Reading a nanobody's interface with toxin HicA

A lone tryptophan sits among the strand residues of this site on the bacterial toxin HicA, while the neighbouring helices offer a mix of acidic, basic and nonpolar side chains. The binder is a 120-residue nanobody. All structures and binding effects here come from computation, with no measurement behind them.

Target sequence: MGKKEKILEQARRNPQGLSFDDFESLLLLCRWELKRQRGSHRFWYSPNKYRISIQPMKDGKAKAYQVKQFLETYDRENG

Starting nanobody: DVQLVESGGGLVQAGGSLGLSCAASGTIDNVFRVGWYRQAPGKQREMVATSKLEIVITYADSAKGRFTISRDNAKNTVYLQMNSLKPEDTAVYYCNYRLVGLSDENNDYWGQGTQVTVSS

Computed backbone of the complex, before any changes:
Amino acid sequence: MGKKEKILEQARRNPQGLSFDDFESLLLLCRWELKRQRGSHRFWYSPNKYRISIQPMKDGKAKAYQVKQFLETYDRENG
Amino acid sequence: DVQLVESGGGLVQAGGSLGLSCAASGTIDNVFRVGWYRQAPGKQREMVATSKLEIVITYADSAKGRFTISRDNAKNTVYLQMNSLKPEDTAVYYCNYRLVGLSDENNDYWGQGTQVTVSS
């Protein structure tokens, strides 16, 4: 199982437990592009140019709803 | 496997400058973050500068305005330009590559370190 598939599985199973670094690693592995940072917000673009805005929680974890937003977009674009 | 070799350390007078280099060799794919860390005797290793996802650059407060991280991807080399050095900057400096992957897996690679000594 490759790195992308491992992180993707964790994101689907437990989005609340995914670290922000793992989330951004997943985006990179899925060929999304980080285009801009404003404060704590990072703007990532999918291959089909759908934009999400993400930011870490204080404890360094990803926000579950942002992970779910990514998964929904990823599934639509690759499904 | 990734191997990292730091160079450029040495003895310098306060107010002086040093440029550190970190040459990476081996299989280098999907770099998530590169960085410089330092450890003074009796202290914990601390971040000095990192470059994450190529556009997210962070400096420790002690380094801001004096130190500059840069990288040359064609040479697989990371640099730290240190200006206006102070005795407090005396430490062993380590470079770090973190490859993309799960944070609970070992994706961090470290050099052996290069000594920087700043005399007053």

Numbering runs sequentially along each chain rather than by an antibody scheme. Every substitution is made in the binder, on the running best, and is judged against it.

Q: In CDR2, I55 rests on target L34. In CDR3, R98 forms a salt bridge with target D21, and E105 with target K6. What does I55→L/R98→K/E105→D do?

A: The trio is predicted to stabilize the complex and becomes the running best. Both salt bridges survive, and L55 reaches target R36 as well as L34. Shorter charged side chains and a reshaped nonpolar one may fit more neatly, but their contributions cannot be separated.

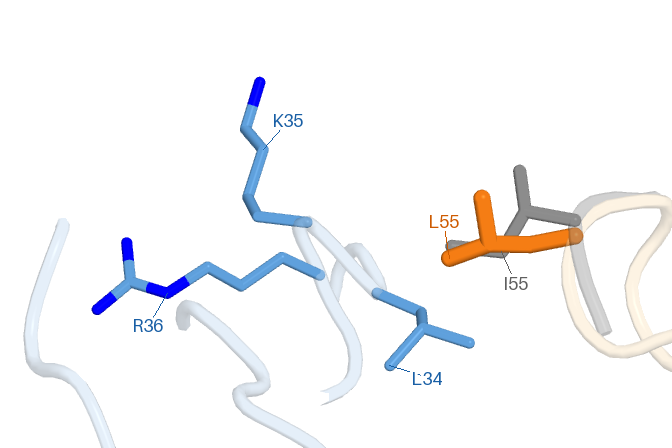
I55→L beside target L34, K35 and R36, with the old side chain gray, the new one orange and target residues blue. Only one of the repeated predictions is pictured each time, with dashes for its possible hydrogen bonds; a bond that most other predictions lack is treated as absent in the text.

Q: F32 in CDR1 lies against target D21, E24, S25 and L28. How does F32→T fare?

A: It is predicted to destabilize the complex greatly, and no reliable pose emerges. Threonine is probably too short and polar to cover this stretch of helix.

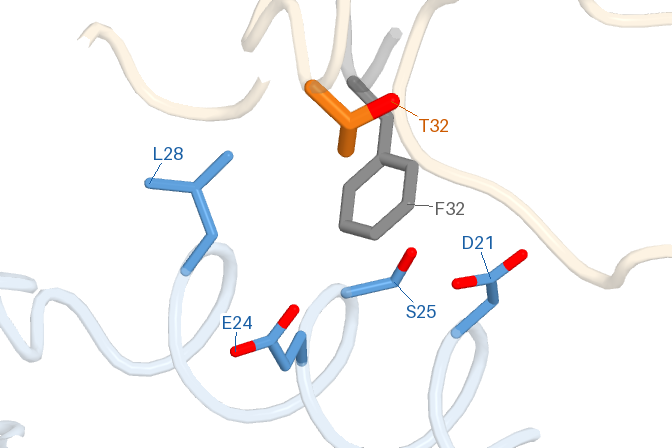
F32→T with target D21, E24, S25 and L28.

Q: In CDR3, G101 grazes target K3, I7, D22 and S25, L102 packs against target K6, I7, Q10 and D22, and N107 brushes target K3. What follows from G101→Y/L102→F/N107→Q?

A: Large destabilization is predicted, with no dependable binding geometry. Adjacent aromatic rings may crowd the loop, though no single substitution can be blamed.

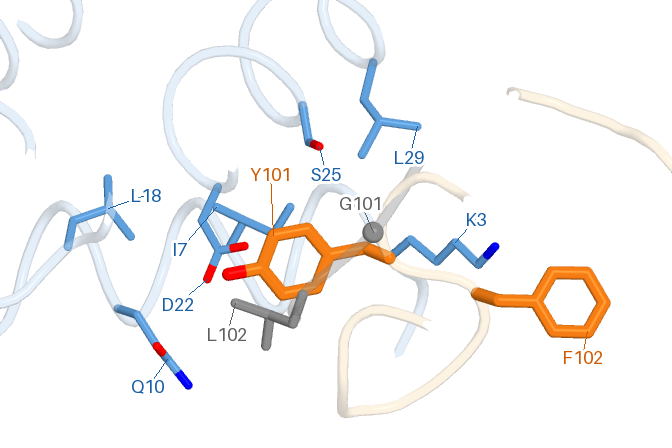
G101→Y and L102→F laid onto the earlier pose, near target K3, I7, Q10, D22 and S25.

Q: F32 still covers target D21, E24, S25 and L28. What about F32→L?

A: Leucine is predicted to stabilize the complex and joins the running best. It touches only target D21 and E24, but binder K98 now packs against D21, and the backbone of binder G101 hydrogen-bonds to target S25. Removing the ring may let CDR3 settle closer while keeping a nonpolar contact at 32.

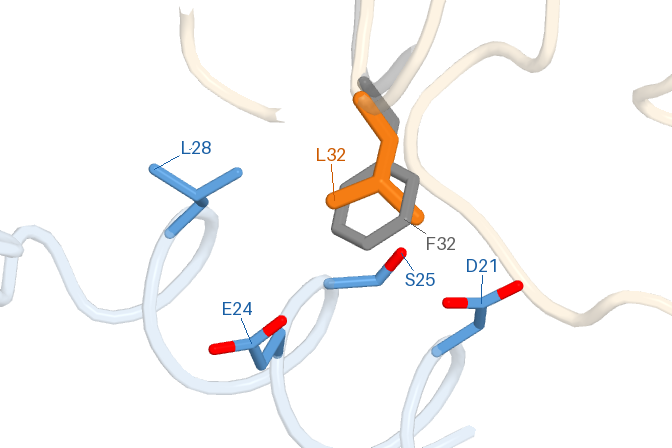
F32→L with target D21, E24, S25 and L28.

Q: K98 both packs against target D21 and pairs with its charge. What happens with K98→H?

A: The prediction is a strongly destabilized complex. H98 holds no lasting contact, and binder G101 and D105 lose their bonds to target S25 and K6. Histidine is shorter, stiffer and mostly neutral, and the wider losses suggest that it shifts the whole loop.

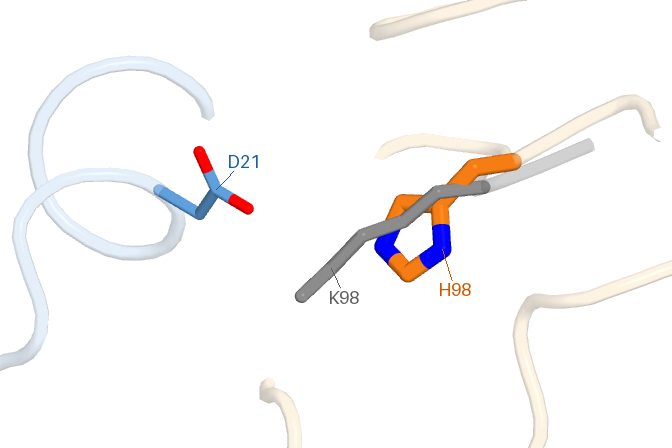
K98→H with target D21.

Q: L32 touches target D21 and E24, L55 touches target L34 and R36, and D105 pairs with target K6. Where does L32→F/L55→I/D105→E lead?

A: These returns to starting residues are predicted to destabilize the complex sharply. F32 regains target S25 and I55 adds target K35, but E105 hardly reaches K6. The K98 packing and G101 hydrogen bond that arrived with L32 vanish, which is consistent with the ring hindering CDR3, although the other substitutions may contribute.

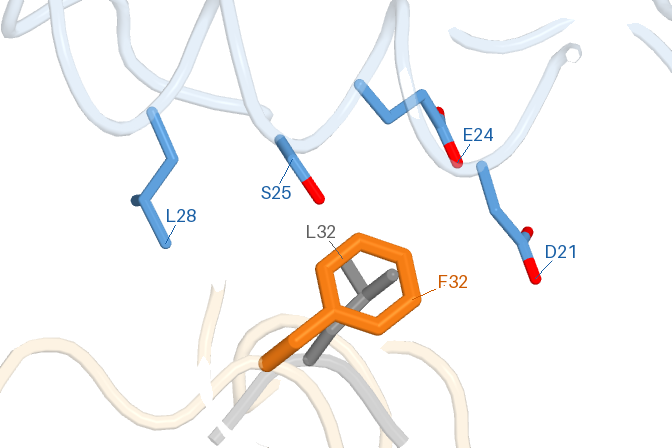
L32→F with target D21, E24, S25 and L28.

Q: With L32 sitting on target D21 and E24, what is the effect of L32→V?

A: Valine is predicted to destabilize the complex severely, leaving the pose uncertain. Like threonine, it is short and branches next to the backbone, so reach or shape probably matters here as well as nonpolar character.

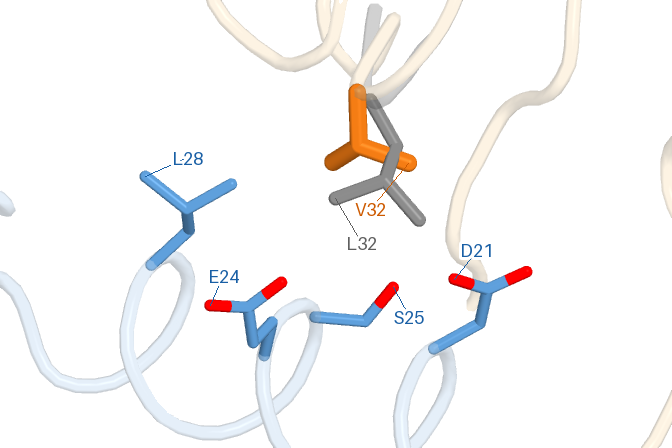
L32→V laid onto the earlier pose, near target D21, E24, S25 and L28.

Q: S103 hydrogen-bonds to target D22 through both backbone and side chain. How does S103→A compare?

A: It is predicted to destabilize the complex by a wide margin. Only the backbone bond remains, and binder K98 and G101 lose their salt bridge to target D21 and bond to target S25. Binder D29 gains a salt bridge to target K3, but the serine hydroxyl seems more valuable as an anchor for the loop.

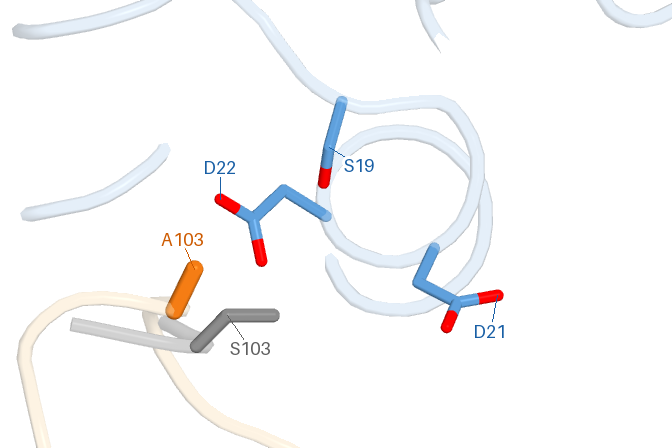
S103→A with target S19, D21 and D22.

Q: The backbone of G101 hydrogen-bonds to target S25. What does G101→S bring?

A: Heavy destabilization is predicted, and the binder finds no convincing pose. There may be no room for a side chain, or the loop may need a backbone bend that only glycine adopts easily.

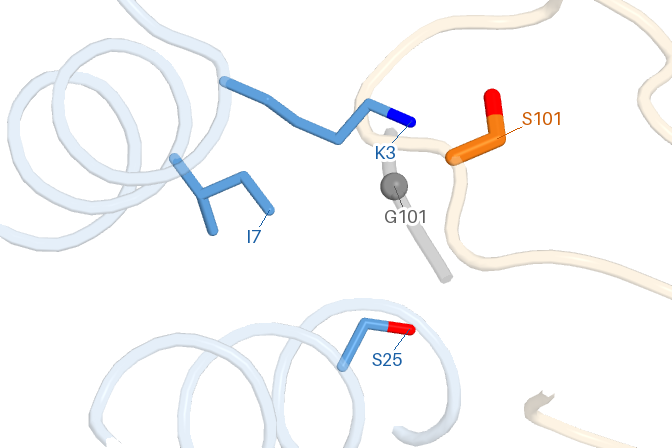
G101→S with target K3, I7 and S25.

Q: In CDR1, D29 skims target K3 and R33 pairs with target D21, while L102 lies on target K6, I7, Q10 and D22. What comes of D29→E/R33→K/L102→I?

A: The set is predicted to destabilize the complex. K33 keeps the salt bridge, E29 makes no persistent contact, and I102 loses D22. Slightly poorer packing is a possible cause, but nothing isolates it.

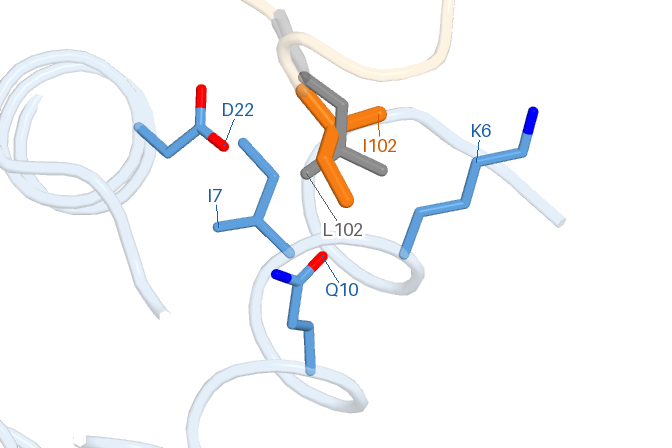
L102→I with target K6, I7, Q10 and D22.

Q: N107 lightly touches target K3. What does N107→K change?

A: A less stable complex is predicted. The new lysine puts a positive charge near K3, and binder K98 loses its salt bridge to target D21. Repulsion between the lysines probably disturbs the loop.

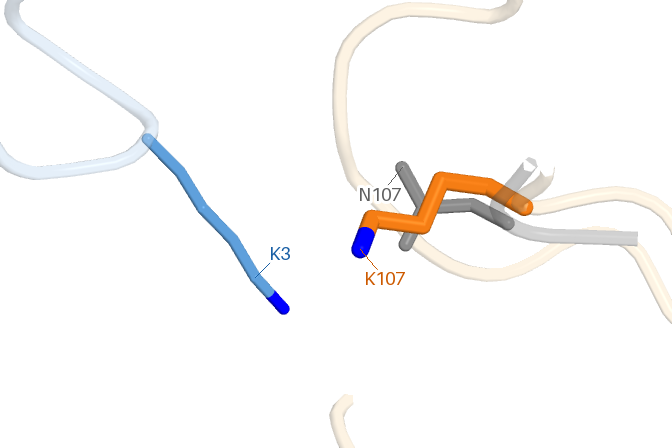
N107→K with target K3.

Q: S103 still offers target D22 its hydroxyl and backbone. How about S103→P?

A: Proline is predicted to destabilize the complex. It packs against target I7, Q10 and D22 but cannot donate either hydrogen bond. Binder L102 shifts from target I7 to K3, and binder G101 and D105 let go of target S25 and K6. The new packing may partly offset these losses, explaining a milder penalty than alanine's.

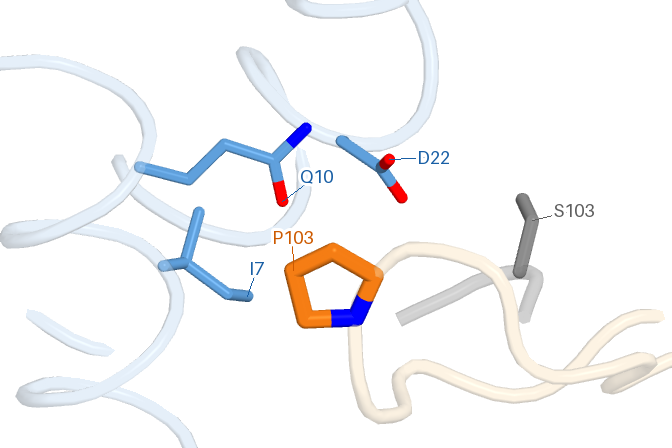
S103→P with target I7, Q10 and D22, the old binder laid onto the new pose.

Q: L102 nestles among target K6, I7, Q10 and D22. What results from L102→D?

A: The complex is predicted to be greatly destabilized. D102 still touches K6 and I7, and even forms a salt bridge with K6 and a hydrogen bond with Q10. These probably fail to repay the cost of placing a charge beside nonpolar I7 and near acidic D22.

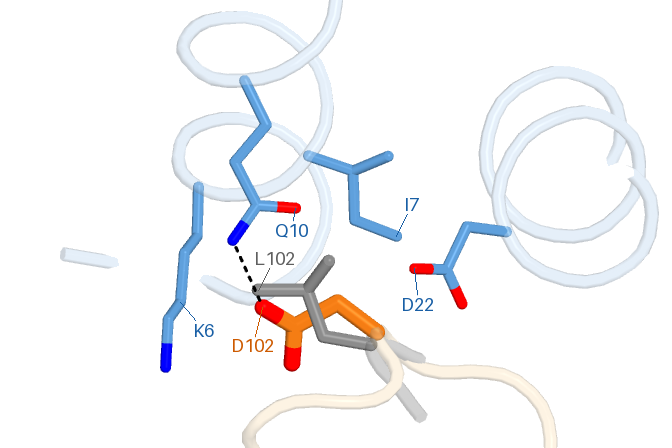
L102→D with target K6, I7, Q10 and D22.

Q: K98 pairs with target D21, L102 covers target K6, I7, Q10 and D22, and N107 grazes target K3. What does K98→S/L102→F/N107→M do?

A: It is predicted to destabilize the complex drastically, with no trustworthy pose. Serine gives up lysine's length and charge, and phenylalanine may overfill the leucine site, but either explanation is tentative.

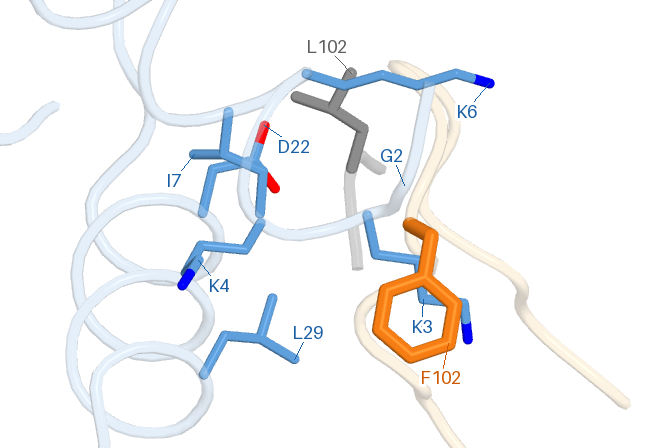
L102→F laid onto the earlier pose, near target K3, K6, I7 and D22.

Q: K52 in CDR2 bridges target D21 and E24, close to the like-charged target R42. G101 bonds to target S25, and L102 packs around target I7. How does K52→S/G101→F/L102→F turn out?

A: Severe destabilization is predicted, and the pose is unresolved. Losing the salt bridges could hurt, but even serine was too much at 101, so this round says little about K52 itself.

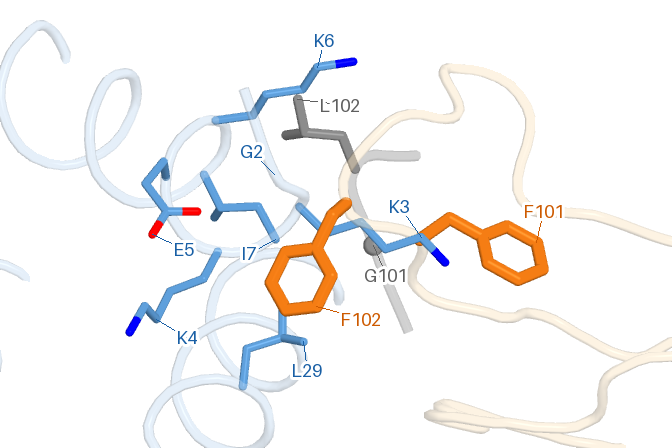
G101→F and L102→F laid onto the earlier pose, near target K3, K6, I7 and L29.

Q: L55 rests on target L34 and R36, G101 bonds to target S25, and L102 meets target K6, I7, Q10 and D22. What follows from L55→T/G101→V/L102→R?

A: Together they are predicted to destabilize the complex greatly, without a credible pose. Replacing the glycine may be enough, though arginine near target K6 and a smaller side chain at 55 could add to the cost.

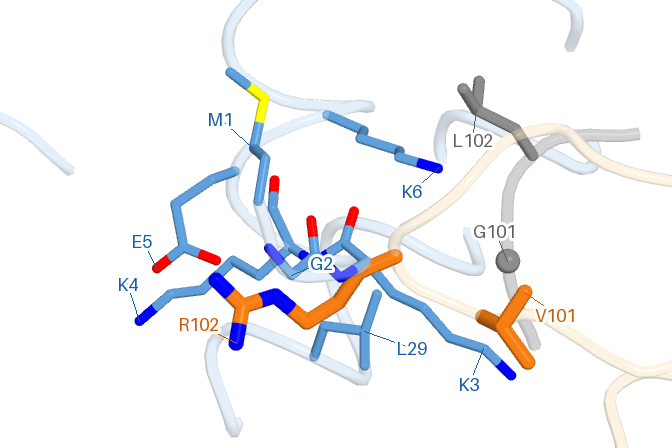
G101→V and L102→R laid onto the earlier pose, near target K3, K6 and L29.

Q: V56 in CDR2 touches target Q37 and R42, L102 packs around target I7, and D105 pairs with target K6. What about V56→T/L102→E/D105→Q?

A: The predicted complex is far less stable and has no well-defined pose. An acid at 102 echoes the aspartate round, and glutamine cannot form a salt bridge with K6. The role of T56 remains unknown.

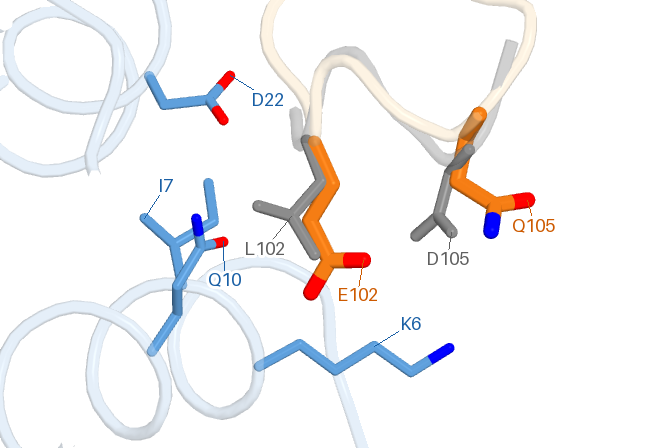
L102→E and D105→Q with target K6, I7, Q10 and D22.

Q: L53 in CDR2 lies on target L28, L34 and W44. How does L53→M fare?

A: Predicted stability is essentially unchanged, so the running best keeps leucine. Methionine touches the same residues, suggesting that this nonpolar patch accepts either shape.

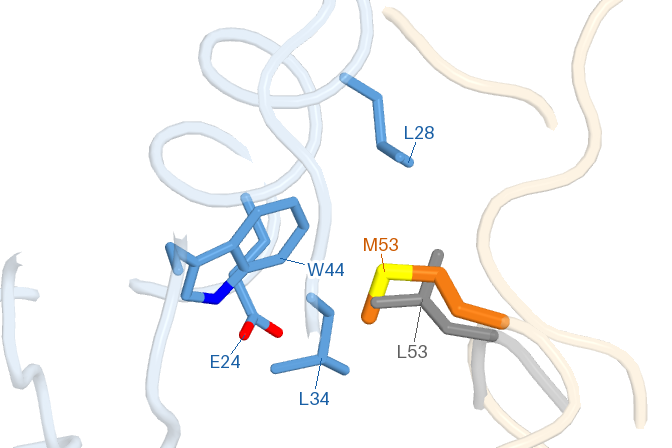
L53→M with target E24, L28, L34 and W44.

Q: V100 in CDR3 packs against target S25 and L29, and its backbone hydrogen-bonds to target K3. What is the effect of V100→A?

A: Alanine is predicted to stabilize the complex and enters the running best. It keeps those contacts, while binder N30 now packs on target L28 and L29 and binder N107 hydrogen-bonds to target K3. The smaller side chain probably lets the loops seat differently. Binder K98 loses target D21, so that salt bridge appears dispensable in this arrangement.

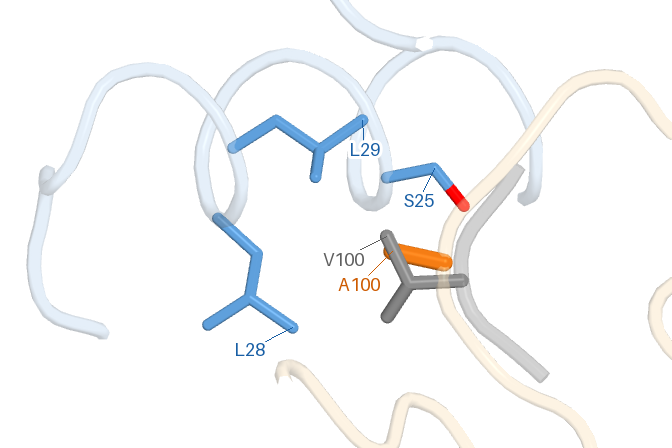
V100→A with target S25, L28 and L29.

The best design overall carries F32→L/I55→L/R98→K/V100→A/E105→D. It is predicted to form a far more stable complex than the starting nanobody, with a confidently modelled interface.

Final nanobody: DVQLVESGGGLVQAGGSLGLSCAASGTIDNVLRVGWYRQAPGKQREMVATSKLELVITYADSAKGRFTISRDNAKNTVYLQMNSLKPEDTAVYYCNYKLAGLSDDNNDYWGQGTQVTVSS

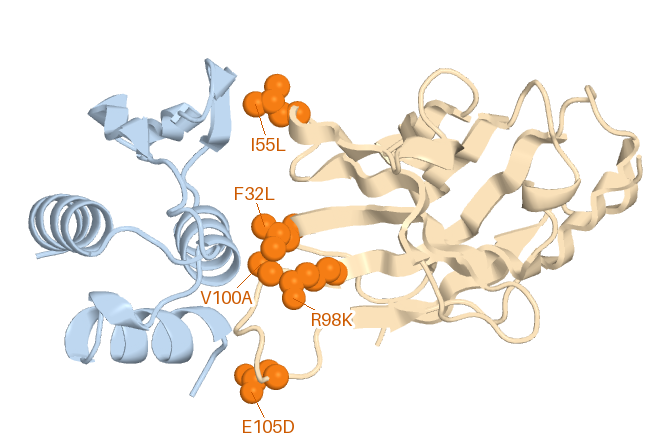
The final complex, with the target pale blue, the binder pale orange and side chains that differ from the start as orange spheres.

On this target, the predictions favor a closely fitted CDR3: alanine at binder position 100, glycine at 101 beside target S25, leucine at 102 against target I7, and serine at 103 bonding to target D22. In CDR1 they favor leucine at 32, over both a larger ring and short branched side chains. Leucine or methionine at 53 covers target L28, L34 and W44, with binder L55 and V56 extending across the strands.

The modelled charge pairs place binder R33 and K52 against target D21, K52 also against target E24, and binder D105 against target K6, though none of these binder residues was changed alone. Lysine at 98 is favored over histidine, even though its salt bridge is absent at the end. The predictions argue against a side chain at 101, an acid at 102, loss of the hydroxyl at 103, and a positive charge at 107 near target K3.